Reading a nanobody interface on the SRP54 helical bundle

A phenylalanine stood out from a helix near the start of the target, the helical bundle domain of an archaeal signal recognition particle SRP54 protein. Around it lay a site of helices and loops, mixing greasy and charged side chains. The binder was a nanobody, numbered here sequentially along its chain rather than by an antibody scheme. Every structure and outcome below came from computation, and no affinity was measured.

Target sequence: MALEGLSRGIFRSLGFLRSKRRLDEDELKEMTKSLRRALQEADFNVRQTKEIVERLEDRMREEEPRPGLDLQTHAMNILYMELV

Starting binder: QVQLVESGGGSVQAGGSLRLSCAASGVISSIDIMGWFRQAPGKQREFVAAISSSGDITYYADSVKGRFTITRDNAKNTMYLQMDSLKPEDTAVYYCNALLVDAGRRLRAYWGQGTQVTVSS

Co-folded model of the target and the binder:
Amino acid sequence: MALEGLSRGIFRSLGFLRSKRRLDEDELKEMTKSLRRALQEADFNVRQTKEIVERLEDRMREEEPRPGLDLQTHAMNILYMELV
Amino acid sequence: QVQLVESGGGSVQAGGSLRLSCAASGVISSIDIMGWFRQAPGKQREFVAAISSSGDITYYADSVKGRFTITRDNAKNTMYLQMDSLKPEDTAVYYCNALLVDAGRRLRAYWGQGTQVTVSS
Repeated sequence: MALEGLSRGIFRSLGFLRSKRRLDEDELKEMTKSLRRALQEADFNVRQTKEIVERLEDRMREEEPRPGLDLQTHAMNILYMELV
Repeated sequence: QVQLVESGGGSVQAGGSLRLSCAASGVISSIDIMGWFRQAPGKQREFVAAISSSGDITYYADSVKGRFTITRDNAKNTMYLQMDSLKPEDTAVYYCNALLVDAGRRLRAYWGQGTQVTVSS
């Protein structure tokens, strides 16, 4: 069992946000497609994968980062909150 | 089930340092990622730093990069956050977090109770 696959998939999929101030729709879909693929390839629960990815995408569209919060941290906050 | 216990919080003056610890116990072999979040009064929890189970992969929020260092001692099942060059905006309750994969291949998150960090000017 390769537990490291989760951390690599998450950090890689969100890593391209490190230098961005905002995402357009194509960039958002690219990011969430990458995350979905990584979780599916690591054989995580299909229903949870769908739920997490869809909610991350929706909240990234609906919510702006707080002033001073980088985009990657904003996405990470959303992702972690969906796991609760 | 996993239990997480934070320690090392306290009060310091700006420019000072603190080291937070998070000890994990219980069924810890399934933990994939450990990390730190913080919550200032009236604000949402925000991600601070994370570290993979091997310790090889780390990630930091931009606001703490270069000042905070996350490490992990797997022999003690303990994660640390070294916080240097502290600023008043670092004042918050800091929460330890663990992500694990259960038997159904579902992600689960566990949180500690929090430890207060106060940085005065």

In the starting model, the binder's CDR1 and CDR2 loops lay along the target helix bearing Glu4, Leu6, Arg8 and that phenylalanine, Phe11. CDR3 reached the target loop around Phe44, while framework residues covered the target's Met76 and Tyr80. Each candidate was built on the best design so far, called the reference, and compared with it.

Were Y59R/R106F/L107T adopted, the model predicted, the target would be held more weakly. In CDR2, Tyr59 had packed against the target's Phe11, Arg18 and Gln72, and in CDR3, Leu107 had lain against its Leu6, Phe44 and Leu83. The candidate could not be placed reliably, so its contacts were unknown. A positive charge near the target's Arg18 and a small polar residue in a greasy patch were both plausible liabilities.

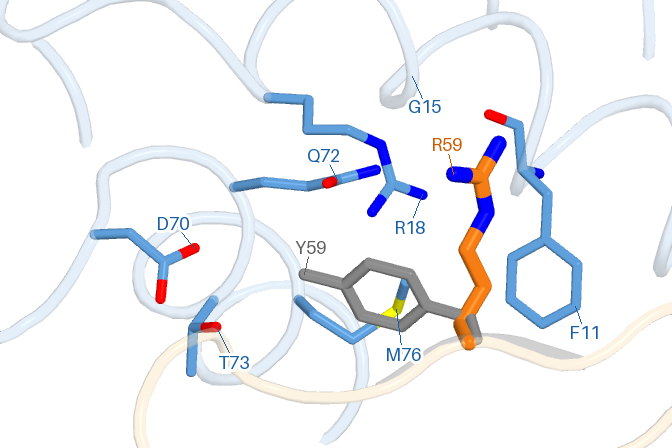
Y59R laid onto the reference pose near the target's Phe11, Arg18 and Gln72, with the old side chain gray, the new one orange and target residues blue. Only one of the repeated predictions is pictured each time, with dashes for its possible hydrogen bonds; only those that persist from model to model count as bonds in the text.

The S53G/I57F/V101T variant's predicted affinity decreased. In CDR2, Gly53 gave up serine's hydrogen bond to the target's Glu4, and Phe57 kept the target's Phe11 but lost its Arg8. In CDR3, Thr101 left the target's Phe44, which valine had covered. Each edit shed a contact, so none could be blamed alone.

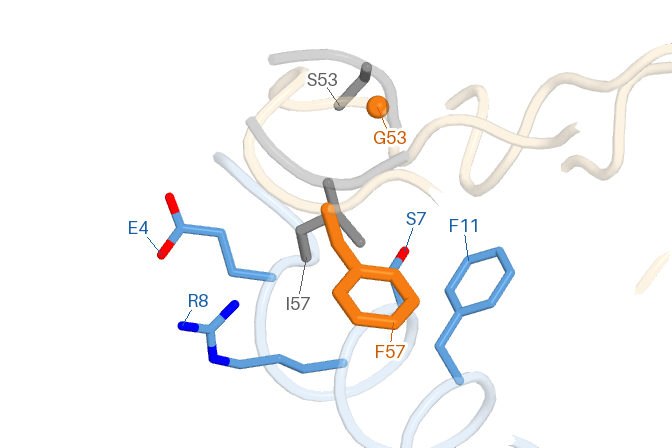
I57F and S53G beside the target's Glu4, Ser7, Arg8 and Phe11.

Carrying D32R/L107I, the binder was predicted to be much stronger, and it became the reference. Arg32 in CDR1 still packed on the target's Leu3 and Leu6, though aspartate's hydrogen bond to the Ser7 backbone was gone. Ile107 kept leucine's greasy partners and its backbone bond to the target's Gln48. Elsewhere, the binder's Ile33 reached Leu6, its Ser52 bonded to Glu4 and its Gly104 to Asn45. The loops may have settled better, since contacts at the edited positions did not explain the gain.

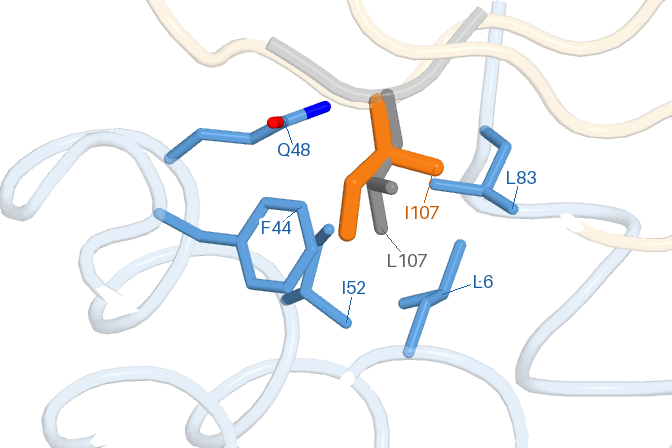
L107I among the target's Leu6, Phe44, Gln48 and Leu83.

Compared with this new reference, V101Y/R106D/A109Y produced far looser predicted binding. All three edits fell in CDR3, where Val101 had packed on the target's Phe44, Arg106 on its Asn45 and Gln48, and Ala109 had grazed its Leu83. No dependable pose emerged. The tyrosines may have crowded the loop, although the charge reversal could also have mattered.

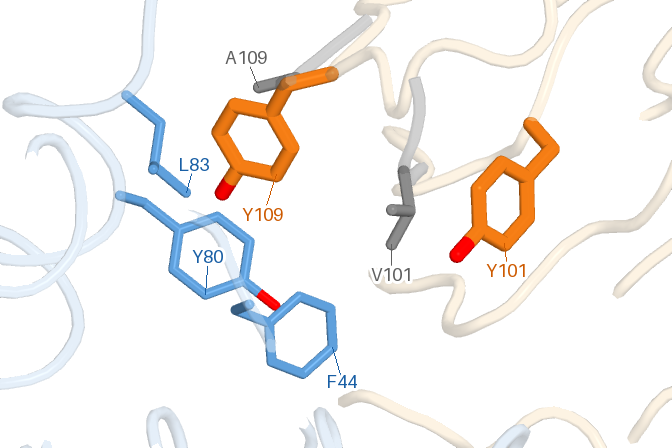
A109Y and V101Y laid onto the reference pose near the target's Phe44, Tyr80 and Leu83.

With S53T/I57N/Y59D adopted, the target was expected to be held far more weakly. Asp59 formed a salt bridge with the target's Arg18 and kept the hydrogen bond to Gln72, but lost tyrosine's packing on Met76. Asn57 no longer reached the target's Arg8, Thr53 made no lasting contact, and the binder's Ser52 and Ser54 lost bonds to Glu4. An attractive charge pair apparently could not repay the loss of nonpolar surface and neighbouring bonds.

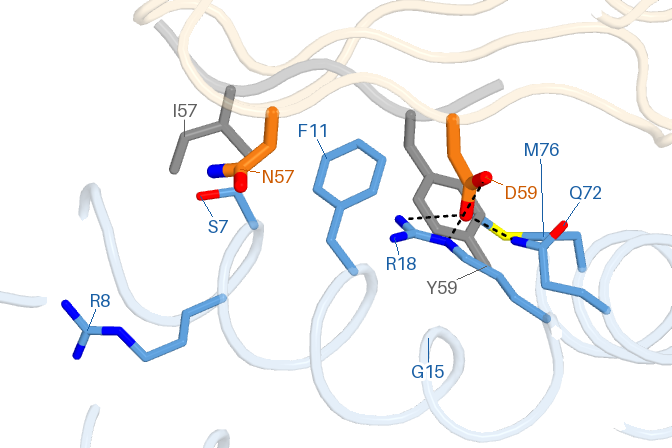
Y59D and I57N near the target's Arg8, Phe11, Arg18, Gln72 and Met76.

The S53R/I57L/R106N variant's computed affinity increased, and its edits were carried forward. Arg53 packed on the target's Leu3, which serine had only brushed, a reminder that arginine has a long nonpolar stem. Leu57 preserved the packing on the target's Arg8 and Phe11, while Asn106 kept Asn45 but not Gln48. The binder's Tyr59 also gained a hydrogen bond to the Leu14 backbone, and its framework made new contacts with Asp70 and Thr73. The credit belonged to the set.

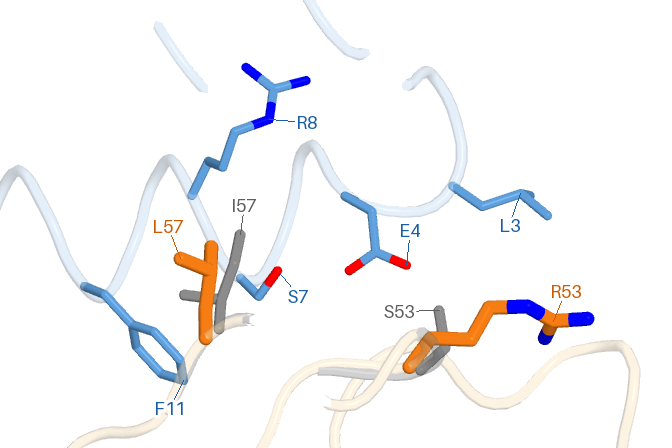
I57L and S53R beside the target's Leu3, Glu4, Arg8 and Phe11.

Carrying I51V/L57S, the binder was probably weaker than the reference, by the model's estimate. Position 51 in CDR2 only skimmed the target's Phe11 with either residue. Ser57 still touched Phe11 but lost the target's Arg8, making the shortened side chain there the likelier cause.

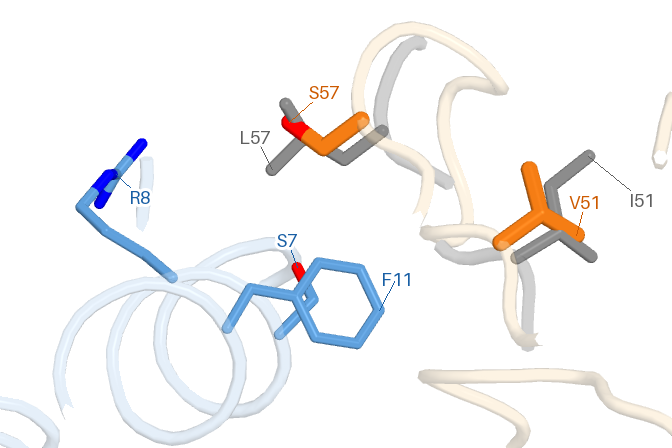
L57S and I51V near the target's Ser7, Arg8 and Phe11.

S52T/Y59S/R108Y gave much looser modelled binding than the reference. Tyr59 had spanned the target's Phe11, Leu14, Gln72 and Met76, whereas serine kept only Phe11 and the hydrogen bond to Gln72. Thr52 traded the bond to the target's Glu4 for packing on Phe11, and position 108 in CDR3 contributed little either way. Keeping a hydroxyl at 59 did not seem to make up for losing the ring.

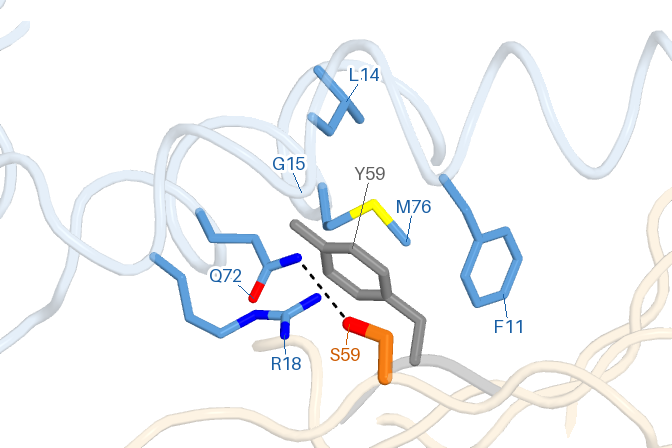
Y59S among the target's Phe11, Leu14, Gln72 and Met76.

Had I33R/G104L/R105S been adopted, the predicted hold on the target would have been far weaker. Ile33 in CDR1 had rested on the target's Leu6, Ser7 and Phe11. In CDR3, Gly104 and Arg105 had hydrogen bonded to the target loop from Ala42 to Asn45. The model found no trustworthy placement. Arginine may have been too large against the helix, and leucine may have resisted a backbone shape that glycine allowed.

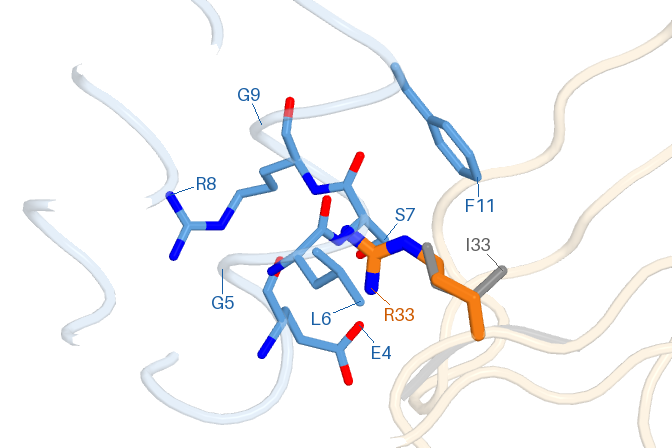
I33R laid onto the reference pose beside the target's Leu6, Ser7, Arg8 and Phe11.

The R105Y/N106W variant's predicted affinity fell sharply. Tyr105 retained packing on the target's Phe44 and the backbone pairing with Asn45, but not arginine's hydrogen bonds to the Ala42 and Asp43 backbone. Trp106 added the target's Gln48, while several CDR2 contacts disappeared. Arginine can donate hydrogen bonds to several carbonyls at once, a role tyrosine probably could not fill.

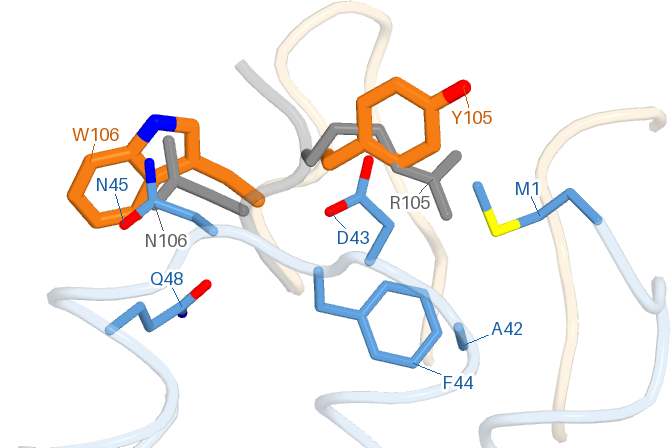
R105Y and N106W along the target's Ala42, Asp43, Phe44, Asn45 and Gln48.

Carrying R53Q/Y59V, the binder was expected to be far weaker than the reference. Gln53 lost the packing on the target's Leu3. Val59 touched the target's Phe11 and Gln72 but reached neither Leu14 nor Met76, and the binder's Ser52 and Ser54 lost bonds to Glu4. This suggested that position 59 needed breadth as well as greasiness.

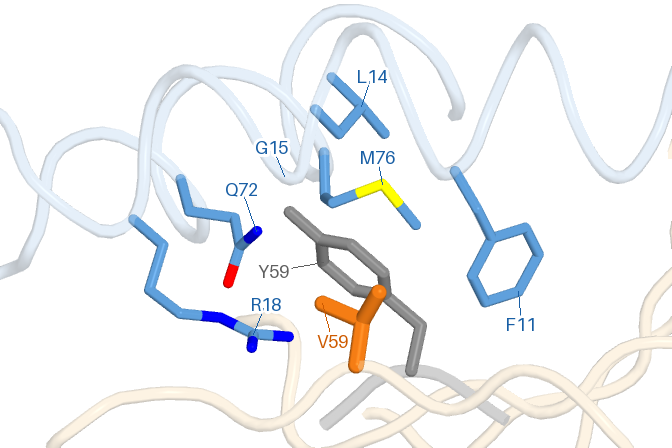
Y59V among the target's Phe11, Leu14, Gln72 and Met76.

R32N/L57I/R108Q produced much looser computed binding. Asn32 exchanged packing on the target's Leu3 for a hydrogen bond to its backbone, Ile57 lost the target's Arg8, and Gln108 found no stable partner. The binder's Asp62 and Gly104 also lost hydrogen bonds. Isoleucine at 57 had reached Arg8 in earlier designs, so its fit seemed to depend on its neighbours.

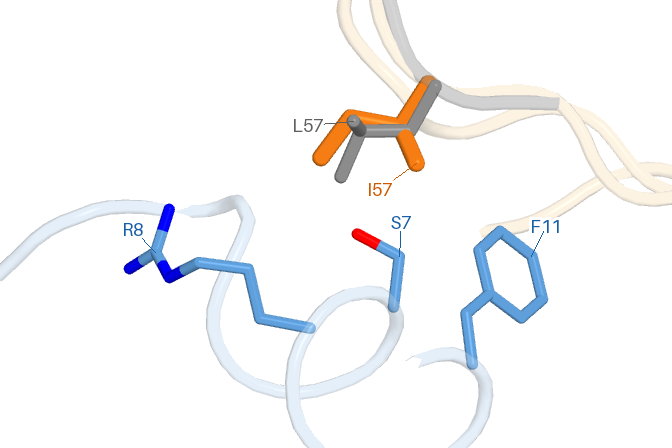
L57I beside the target's Ser7, Arg8 and Phe11.

Were S52R/L57V adopted, the model indicated, the target would be held far more weakly. Ser52 had bonded to the target's Glu4, and Leu57 had covered its Arg8 and Phe11. The variant's pose was too uncertain to read. Arginine might look a natural partner for glutamate, but it may have lacked room here and would have brought its charge near the target's Arg8.

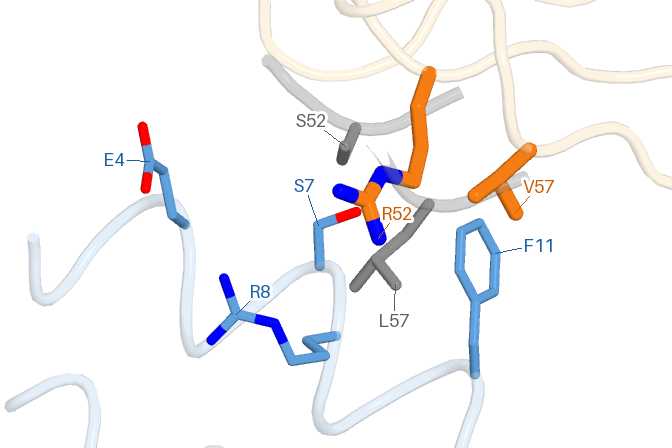
S52R and L57V near the target's Glu4, Ser7, Arg8 and Phe11.

The R32N/I107L/R108Q variant's modelled affinity dropped steeply. Asn32 hydrogen bonded to the target's Leu3 and Ser7 but gave up arginine's packing. Ile107 had by now reached the target's Leu39 as well as Leu6, and leucine lost both, keeping Phe44 and Leu83. Gln108 merely grazed the target. Isoleucine appeared to fit the patch better, but R32N and R108Q had already fared badly without I107L, so its share was unclear.

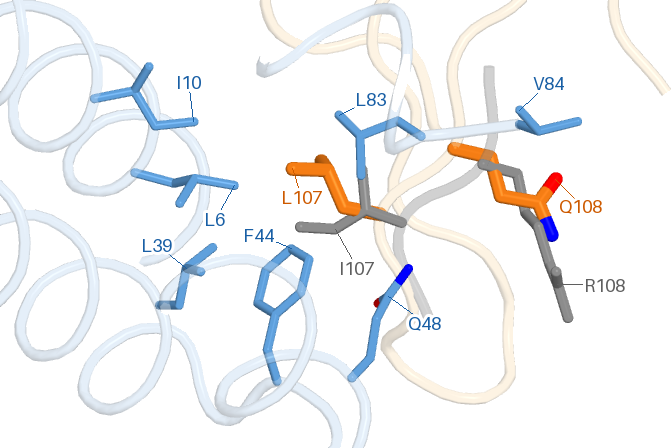
I107L and R108Q near the target's Leu6, Leu39, Phe44, Leu83 and Val84.

Carrying I33T/Y59F/N97T, the binder was predicted to be stronger, and it replaced the reference. Phe59 lost tyrosine's hydrogen bonds yet kept its packing and extended it to the target's Gly15 and Arg18. Thr33 left the target's Leu6 but stayed on Phe11 and hydrogen bonded to Ser7. In CDR3, Thr97 packed on the target's Tyr80 as asparagine had. No edit was isolated, but the hydroxyl at 59 was evidently dispensable in this combination.

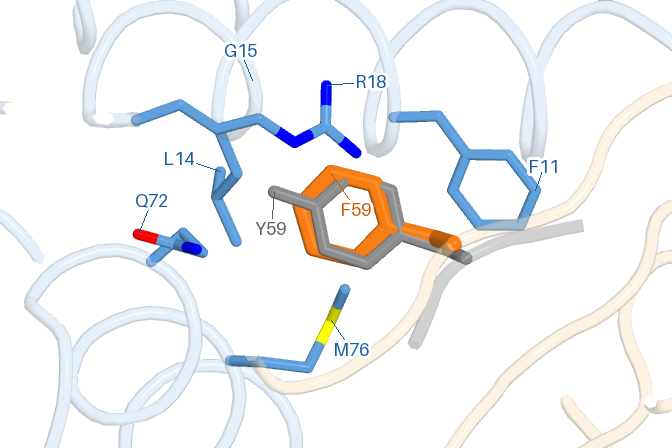
Y59F among the target's Phe11, Leu14, Gly15, Arg18, Gln72 and Met76.

Against that reference, R32V/S52K/I107M produced far looser predicted binding. Lys52 made a salt bridge with the target's Glu4 but sat close to the like charge of Arg8, and the binder's Ala50, Arg53 and Leu57 all lost packing. Val32 lost the target's Leu6, and Met107 exchanged Leu6 and Leu39 for Ile10. The salt bridge probably came at the cost of a disturbed CDR2 and a poorly covered Leu6.

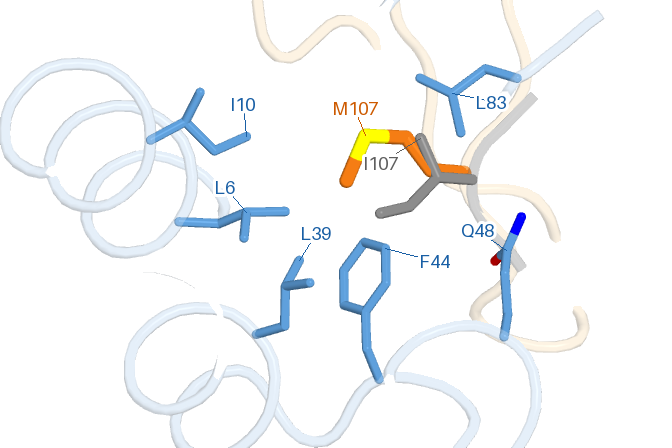
I107M among the target's Leu6, Ile10, Leu39, Phe44 and Leu83.

With S54N/T97W adopted, the expected hold on the target was much weaker. Ser54 in CDR2 had bonded to the target's Glu4 through both backbone and side chain, and Thr97 had lain against its Tyr80. No reliable complex was obtained. Either enlargement could have spoiled a close fit, tryptophan being the more drastic.

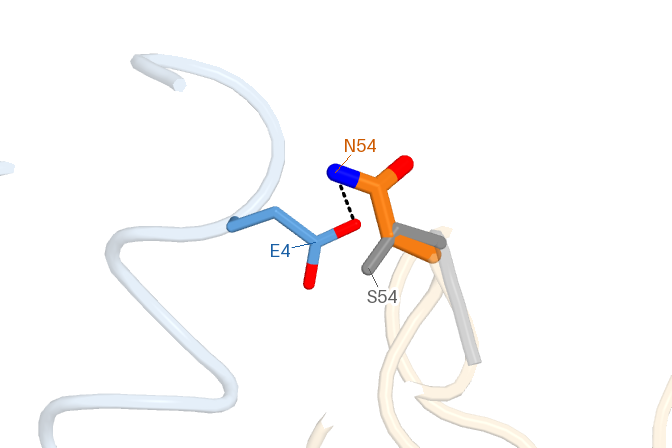
S54N beside the target's Glu4.

The S52R/S54Y variant's predicted affinity decreased greatly. Both serines had hydrogen bonded to the target's Glu4, and without them the model could not settle on a pose. Together with the earlier edits at these positions, this suggested that the loop left little room for anything larger.

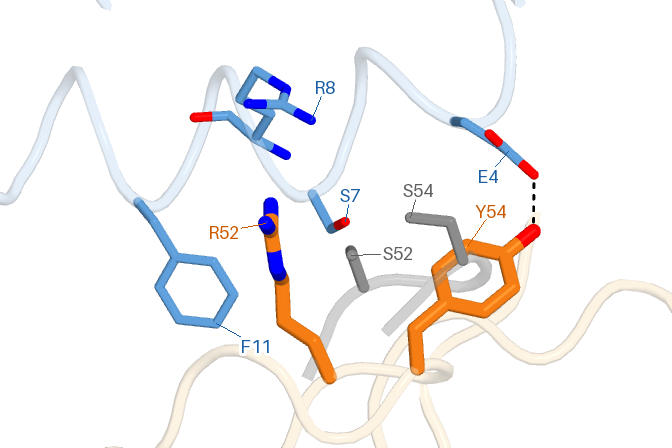
S52R and S54Y near the target's Glu4, Ser7, Arg8 and Phe11.

The best design overall combined D32R/L107I, S53R/I57L/R106N and I33T/Y59F/N97T. It was predicted to bind far better than the start, with a confidently modelled interface.

Final binder: QVQLVESGGGSVQAGGSLRLSCAASGVISSIRTMGWFRQAPGKQREFVAAISRSGDLTFYADSVKGRFTITRDNAKNTMYLQMDSLKPEDTAVYYCTALLVDAGRNIRAYWGQGTQVTVSS

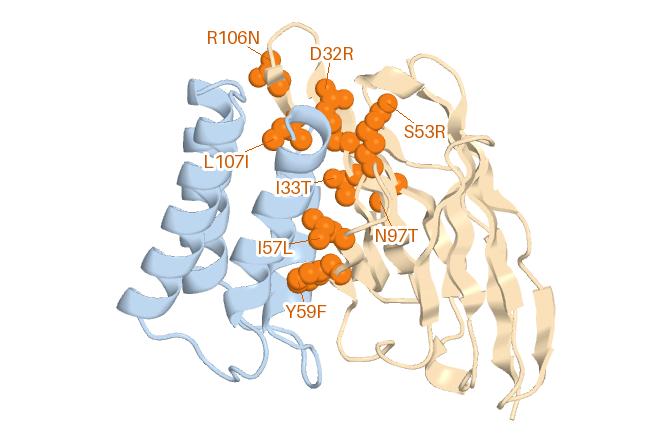
The final complex, with the target pale blue, the binder pale orange and side chains that differ from the start as orange spheres.

The predictions favored a binder that surrounded the target's Phe11, with an aromatic ring at 59 extending to Leu14 and Met76, leucine at 57 also covering Arg8, and a compact residue at 33. They favored isoleucine at 107 for the greasy patch formed by the target's Leu6, Leu39, Phe44 and Leu83, and arginine stems at 32 and 53 against its Leu3. The preferred polar contacts came from serines at 52 and 54 on the target's Glu4, and from Gly104 and Arg105 on its Ala42 to Asn45 loop. The binder's Phe37, Phe47 and Trp111, never edited, stayed over the target's Met76 and Tyr80.

The predictions disfavored larger residues at 52 and 54, small or charged ones at 57 and 59, and new bulky aromatics in CDR3, and new salt bridges did not rescue candidates that lost packing. Because edits always came in groups, these preferences were inferred from the pattern across candidates.